The target is a bacterial TetR/AcrR family transcriptional regulator.

Target sequence: MKDNPKKQIITMVAQNIFSKHGLLKTTVDEIAKAARMGKASLYHYFQSKEEIFKEVVEQENRFLKEKIRDAVNREKNPQKKMKIYILKKMEYLKELANIHSALKDDYLKNYAFIEKIREKNSREELFTIREILQDGEDKGIFEIDDIELTSFAITSALKGLEYPWSINISFPEIESNINKLLEILFHGIEKK

Starting binder: SYYYVLILLAAAFFNHVMYFGKNGNGSMVKEAEELIERLLEVADDDDPEARELLEEMLRELRQ

Modelled complex:
């Protein structure tokens, strides 16, 4: 499971360079120089900058999903699970520039591996939100007529808000907005 | 009511799709259409204002 140390160095260096300049304006020479290795040596590990970018984006995506899962699993209360899911997603999307750019930028989203990541993440998000709502209903905290439809609506709203919020406002403002949104949501679905 | 919370969530997504979406967001347009269509399927026949709002959003997406 542990990668070759030189592969890890290349990926780490490339993550930083890609986050500043993007895939299109970055060259293999720049990555090799930053990794303190020859271009030929770098090609032993990766055949192109696109392969390096794919590894960077996949690594950031794994980190994002792991951190969200761990944070949600530490909570027992379903309202807190929903809140921490959304907050951690927004927090890490602001930090993880390459996955954020890959999922949002018009010219990157058509790459086949980006499409696969986007589709899988969307399905997993929908499943996670549905499981949180079901847990709240099982505990008598929520009363929800159609969990599938509600999950779909919540997931869709998050997609609509995450891009403008991640670009335009600070994380404390995002947290404030999420708290107001959750107040409205929970008043609608909490058992009276 | 609970149903109106779902309409508010759909409107938030609709506004995002319309702001960014006519050029290059084809998959999000289809997703917004699906959500609104499913909300119309469960709409209360005694609430014509909710139905009209959803139908107007759907018409906008299909332009």
């Amino acid at each position: 499971m542990k990668d070759n140390p030189k592969k890890q160095i290349i990926t780490m260096v490339a993550q930083n360079i890609f986050s500043k300049h993007g895939l299109l304006k970055t060259t293999v020479d720049e990555i090799a120089k930053a990794a303190r290795m020859g271009k030929a040596s770098l090609y032993h590990y990766f055949q192109s900058k696109e392969e390096i970018f794919k590894e960077v984006v996949e690594q950031e995506n794994r980190f994002l999903k792991e951190k969200i899962r761990d944070a949600v699993n530490r909570e027992k209360n379903p309202q807190k699970k929903m809140k921490i899911y959304i907050l951690k997603k927004m927090e890490y999307l602001k930090e993880l520039a390459n996955i954020h750019s890959a999922l949002k930028d018009d010219y990157l989203k058509n790459y086949a591996f980006i499409e696969k990541i986007r589709e899988k993440n969307s399905r997993e998000e929908l499943f996670t939100i549905r499981e949180i709502l079901q847990d709240g209903e099982d505990k008598g905290i929520f009363e929800i007529d159609d969990i599938e439809l509600t999950s779909f609506a919540i997931t869709s709203a998050l997609k609509g808000l995450e891009y403008p919020w991640s670009i335009n406002i600070s994380f404390p403002e995002i947290e404030s907005n999420i708290n107001k949104l959750l107040e409205i949501l929970f008043h609608g679905i909490e058992k009276k | 009511s609970y149903y109106y919370v779902l309409i508010l969530l759909a409107a938030a997504f609709f506004n995002h799709v319309m702001y960014f979406g006519k050029n290059g967001n084809g998959s999000m347009v289809k997703e917004a259409e699906e959500l609104i269509e499913r909300l119309l399927e469960v709409a209360d026949d005694d609430d014509p204002e909710a139905r009209e709002l959803l139908e107007e959003m759907l018409r906008e997406l299909r332009q």

All structures and binding effects here are predictions from modelled interfaces, not measurements.

Step 1 is I7→A + L9→F + E31→Q + L39→I, which likely wins on binding against the starting binder. In the binder's first helix, F9 keeps the leucine's contacts with target A153, I154 and A157 and also reaches L181 and L185, so the larger ring plausibly fills this hydrophobic patch better. In the second helix, Q31 gives up a salt bridge to target K159 for a hydrogen bond to S156 and contact with F152. Binder I39 stays against target L149, and position 7 remains off the interface. No substitution can be credited alone, and all four carry forward as the running best.

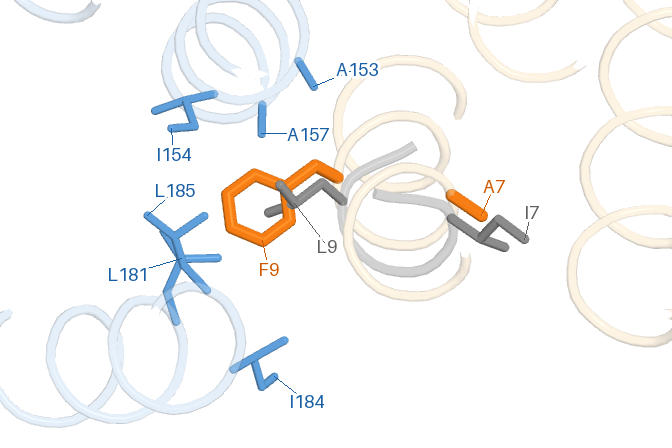
L9→F and I7→A near target A153, I154, A157, L181 and L185, with old side chains gray, new ones orange and target residues blue. Throughout, dashed lines are the polar contacts of just the one model drawn; some don't hold up in repeat predictions, and the text doesn't count them.

Step 2 is Y2→F + M28→L + L35→M, and when it is introduced into the running best, predicted binding is greatly weakened. The model cannot place this variant reliably, so only the old contacts offer clues. Binder Y2, at the start of the first helix, lies against target I144, D145 and I189 and hydrogen-bonds to T150 and the D146 backbone. Phenylalanine lacks its hydroxyl, which may matter, although M28 (against target K159) and L35 (against F152 and A153) change too. The set is dropped.

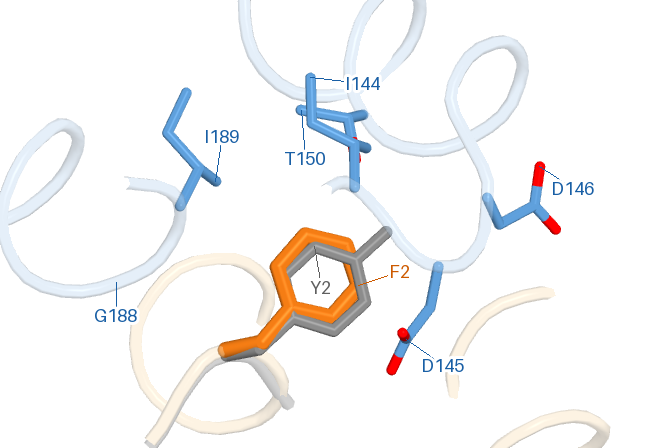
Y2→F beside target I144, D145, D146, T150 and I189.

Step 3 gives the F9→H + M28→F + L35→A + R38→M variant, predicted to be a far worse binder than the running best. No dependable bound arrangement emerges. Histidine puts a polar ring into the hydrophobic patch that binder F9 occupies, and alanine removes most of the side chain covering target F152 and A153. Either could be costly, but neither is separable from the changes at binder positions 28 and 38. None is kept.

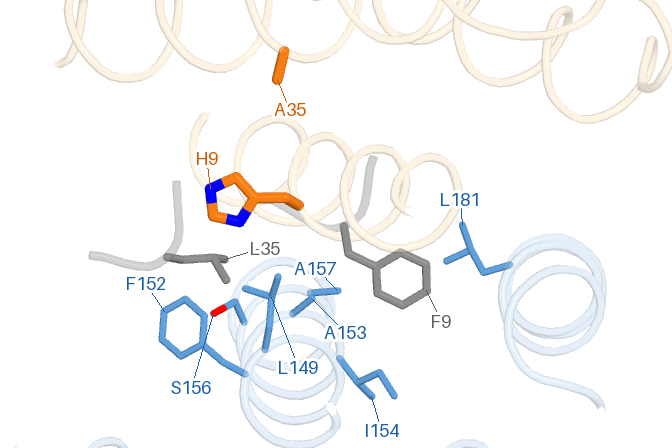
F9→H and L35→A with target F152, A153, I154, A157 and L181.

In step 4, once L8→I + F13→S + M28→L + I39→V is introduced, the modelled interaction with the target weakens sharply. Binder F13 rests against target S156 and K159, whereas serine only grazes S156 and A157. V39 likewise nearly loses target L149. Binder L28 keeps K159 and I8 sits more firmly on I184, so the two shortened side chains are the likelier cause. The running best stands.

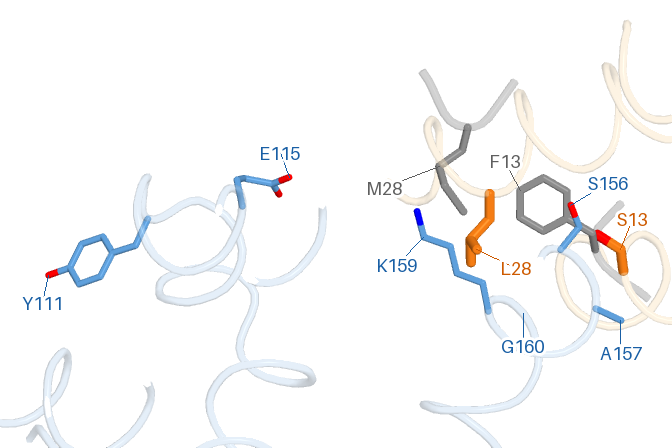
F13→S and M28→L near target Y111, S156, A157 and K159.

Step 5 is A12→V + N25→R + V42→Y, which likely ties on binding against the running best. Binder V12 touches target A157 and L161, as alanine does. Y42, in the second helix, gains contact and a hydrogen bond with target D145, while R25 in the loop loses a faint contact with Y111. Positions 12 and 42 appear to have room for larger side chains, but with no net gain the set is not carried forward.

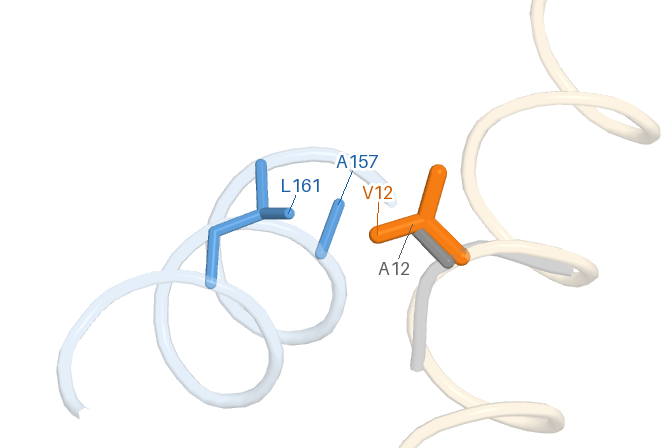
A12→V next to target A157 and L161.

Step 6 is L8→I + H16→M + F20→K + Q31→W, and with it in the running best, computed binding is much weakened. Binder M16 still meets target G160 but loses histidine's hydrogen bond to that backbone and its contact with Y111. K20 holds none of the phenylalanine's contacts with target Y107, L108 and Y111. Binder W31 preserves the glutamine's partners, and I8 changes little. The cost may therefore lie in losing both rings at the far end of the first helix, and the set is discarded.

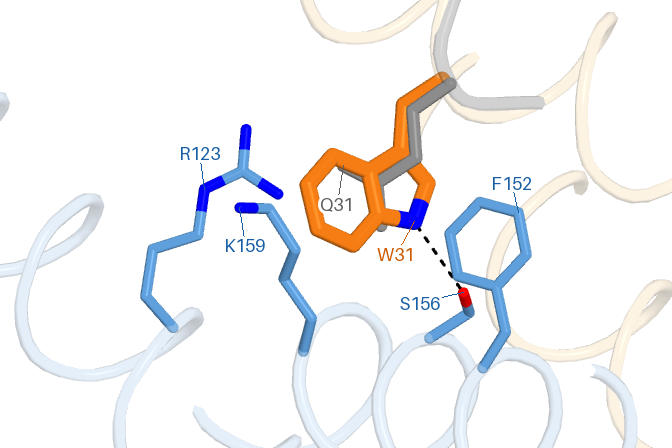
Q31→W among target R123, F152, S156 and K159.

Step 7 gives the F9→G + F13→Y + F20→W variant, expected to bind far worse than the running best. Binder G9 only brushes target A153 and A157, with I154, L181 and L185 out of reach. Glycine probably leaves a cavity, and it also tends to destabilize helices. Binder Y13 keeps the old contacts, while W20 shifts to target Y163. Position 9 is the leading suspect, and the running best is unchanged.

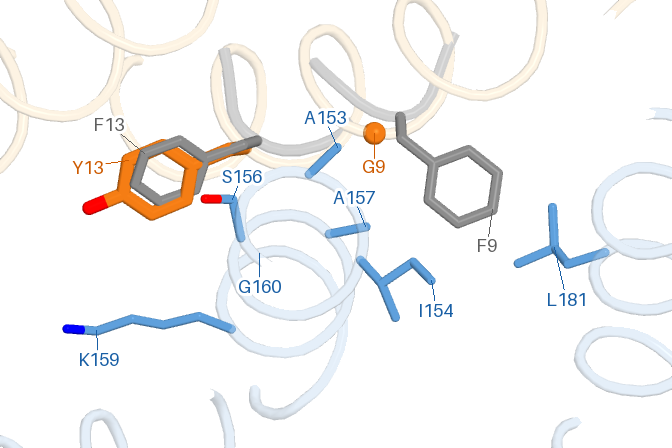
F9→G and F13→Y with target A153, I154, S156, A157 and K159.

In step 8, once H16→Y + K30→A + Q31→I is introduced, the predicted interaction weakens. Binder Y16 stays on target G160 but loses the backbone hydrogen bond and the Y111 contact. I31 keeps target F152, but its hydrocarbon side chain cannot hydrogen-bond to S156. Position 30 has no lasting contact either way. The lost polar interactions are a plausible cause, and the set is dropped.

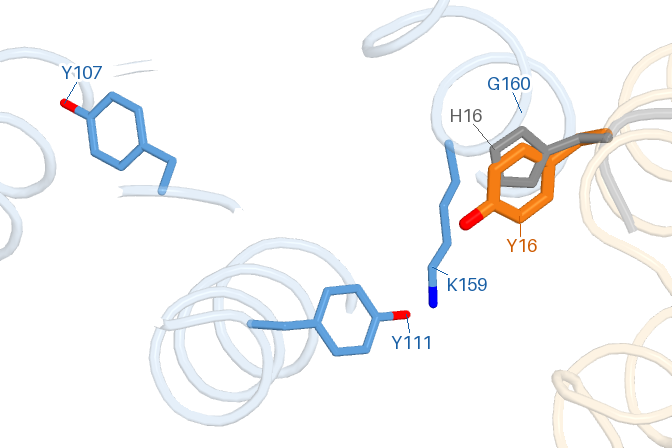
H16→Y near target Y107, Y111, K159 and G160.

Step 9 is Y2→E + S27→H + R38→M, which likely loses on binding against the running best by a wide margin. Binder E2 still forms hydrogen bonds to target T150 and the nearby loop backbone, but it loses I189 and brings a negative charge close to D145. Binder H27 is marginal to the interface, and M38 keeps target L149 while adding F152. Charge repulsion and the missing ring may explain the loss. Nothing is retained.

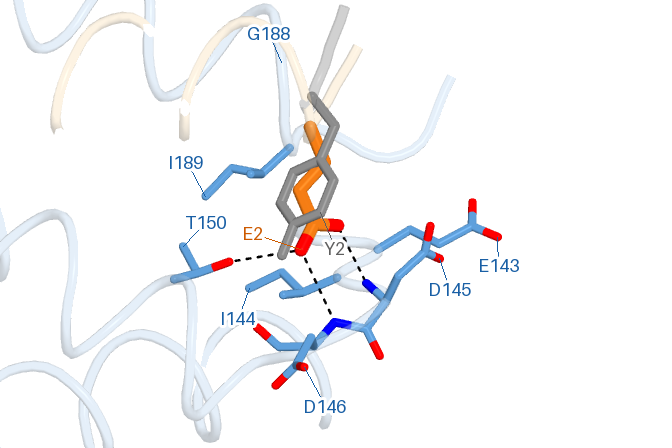
Y2→E beside target I144, D145, D146, T150 and I189.

Step 10 is H16→Y + F20→Y + G24→S + S27→E, and when it enters the running best, predicted binding is left essentially unchanged. Binder Y16 lies against target G160 and P164 without the histidine's hydrogen bond. Y20 leaves target Y107, L108 and Y111 and only skims P164, while S24 and E27 make no lasting contact. The old contacts at 16 and 20 thus seem dispensable here, which shifts suspicion in step 8 toward Q31→I. The running best is kept.

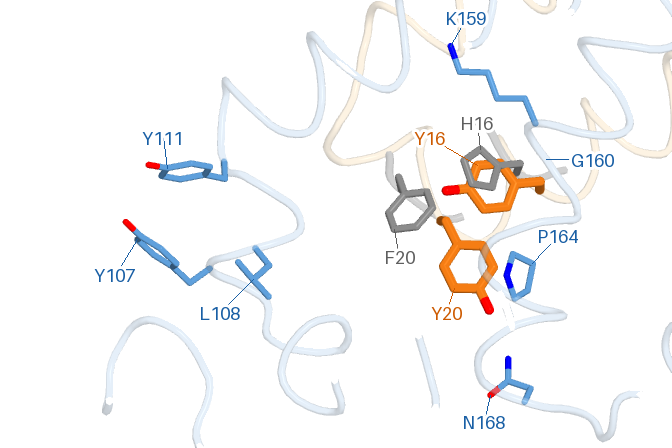
H16→Y and F20→Y with target Y107, L108, Y111, G160 and P164.

Step 11 gives the Y19→F + F20→N + E34→V + L35→R variant, computed to be a much worse binder than the running best. Its position on the target is uncertain. Arginine introduces a long, charged side chain where binder L35 covers target F152 and A153, which probably suits that nonpolar surface poorly. Binder E34, also against F152, and the ring at 20 are replaced as well, so the blame cannot be assigned. The set is dropped.

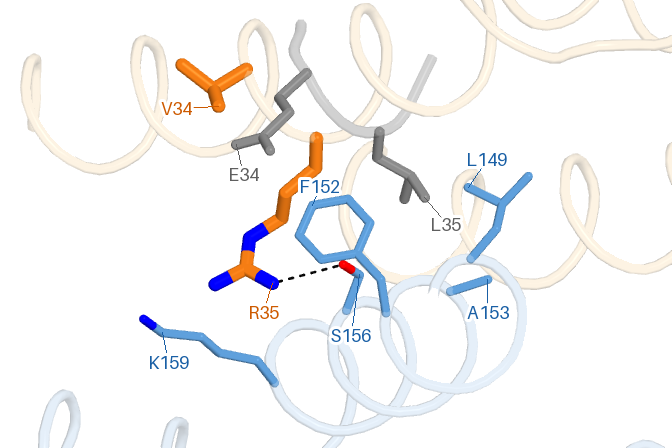
L35→R and E34→V near target L149, F152, A153 and S156.

In step 12, once Y2→K + V5→A + L35→F is introduced, the predicted interaction weakens greatly. The model settles on no reliable complex. Lysine might seem to suit target D145, but it cannot reproduce the tyrosine's flat ring. Alanine shortens binder V5, which contacts target I184 and L185, and phenylalanine may be too bulky at position 35. These remain possibilities, and none of the substitutions is kept.

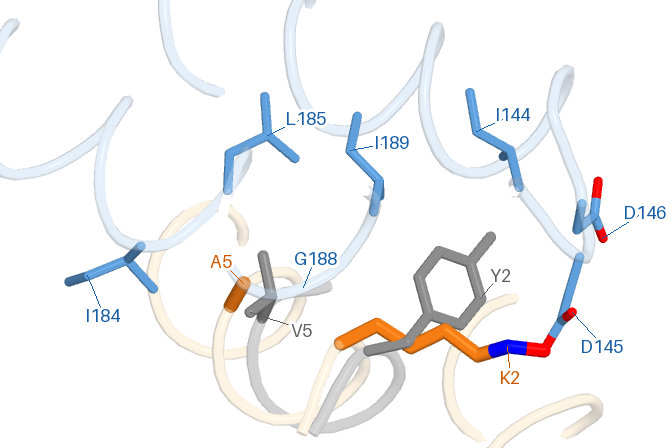
Y2→K and V5→A with target I144, D145, I184, L185 and I189.

Step 13 is F13→N + G24→P + R38→Q + I39→T, which likely loses heavily on binding against the running best. There is no trustworthy bound model to inspect. Smaller polar side chains replace binder F13, over target S156 and K159, and I39, against L149, echoing the shortening at both positions in step 4. Proline may also strain the binder's loop. The running best stands.

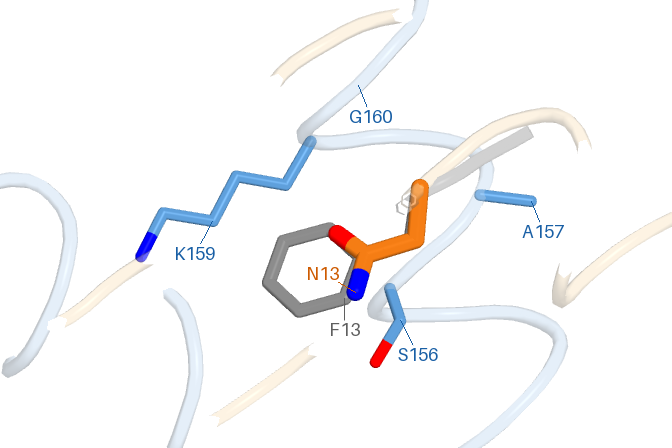
F13→N near target S156, A157, K159 and G160.

Step 14 is A12→I + F13→W + S27→F + L35→E, and adding it to the running best weakens predicted binding. Binder I12 keeps target A157 and L161, W13 extends to G160, and F27 makes no lasting contact. E35 retains target F152 but loses A153, and neighbouring binder E34 slips off F152. A carboxylate on this nonpolar surface is a plausible cause, though it is not isolated. The set is discarded.

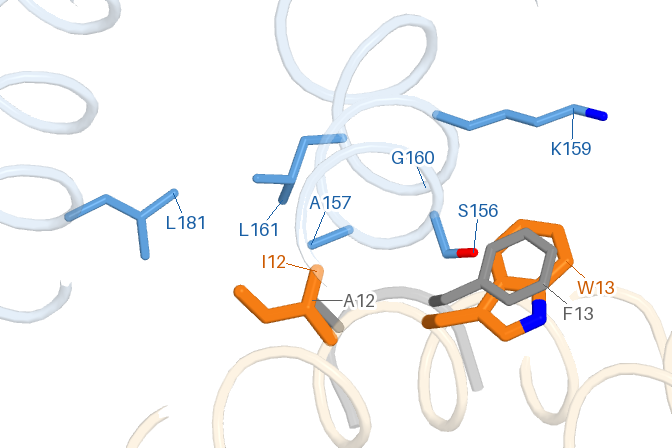
F13→W and A12→I with target S156, A157, K159, G160 and L161.

Step 15 gives the A12→I + V42→F + L53→A variant, predicted to be a better binder than the running best. Binder I12 offers target A157 and L161 more hydrophobic surface than alanine does. F42 rests against target D145, where valine only grazes L149. Binder L8 also settles onto target I184, although F13 loses K159, and position 53 in the third helix stays off the interface. Added bulk at 12 and 42 may account for the gain, but the contacts do not clearly explain why this set wins while step 5 ties. All three carry forward.

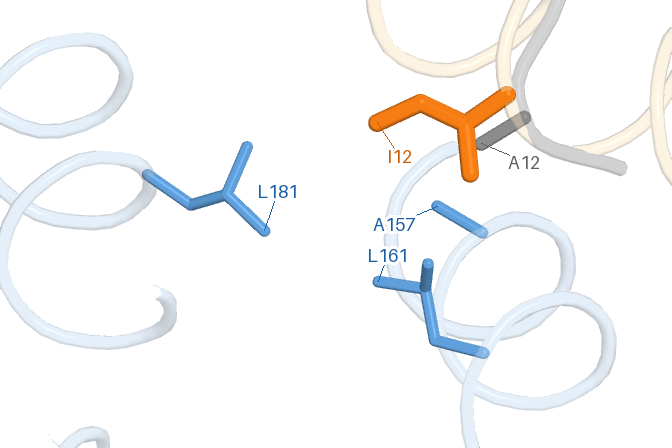
A12→I beside target A157, L161 and L181.

The overall best combines steps 1 and 15: I7→A + L9→F + A12→I + E31→Q + L39→I + V42→F + L53→A. It is predicted to bind far better than the starting binder, and its interface is modelled with confidence.

Final binder: SYYYVLALFAAIFFNHVMYFGKNGNGSMVKQAEELIERILEFADDDDPEAREALEEMLRELRQ

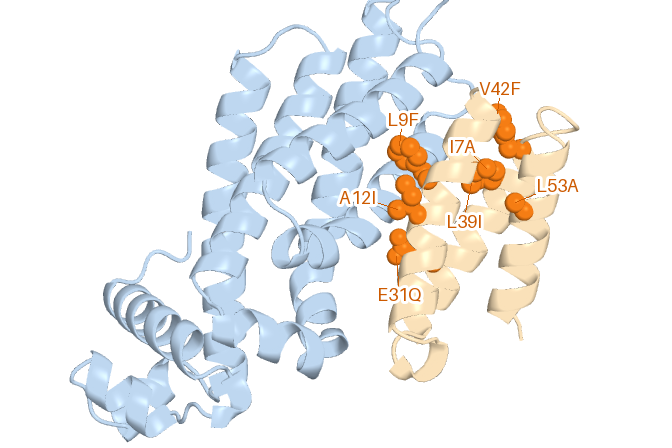
The whole final complex, with the target pale blue, the binder pale orange and side chains that differ from the start as orange spheres.

The predictions favor a binder whose first two helices cover the target's hydrophobic surface, with hydrogen bonds at the margins. Because substitutions always come in groups, each preference is an inference. In the first helix, the favored residues are tyrosine at 2 for the target's I144–D146 loop and T150, valine at 5 and leucine at 6 against the target helices, phenylalanine at 9 for target A153, I154, A157 and L185, isoleucine at 12 for A157 and L161, and phenylalanine at 13 over S156. Binder positions 16 and 20 tolerate a pair of tyrosines.

In the second helix, the predictions favor a hydrogen-bonding glutamine at 31 near target S156 and K159, leucine at 35 on F152 and A153, isoleucine at 39 on L149, and possibly phenylalanine at 42 beside D145. They disfavor small or polar residues at binder positions 9, 13 and 39, and a negative charge next to target D145. Every variant that replaces binder Y2 or L35 is predicted to bind worse, even when the replacement is conservative.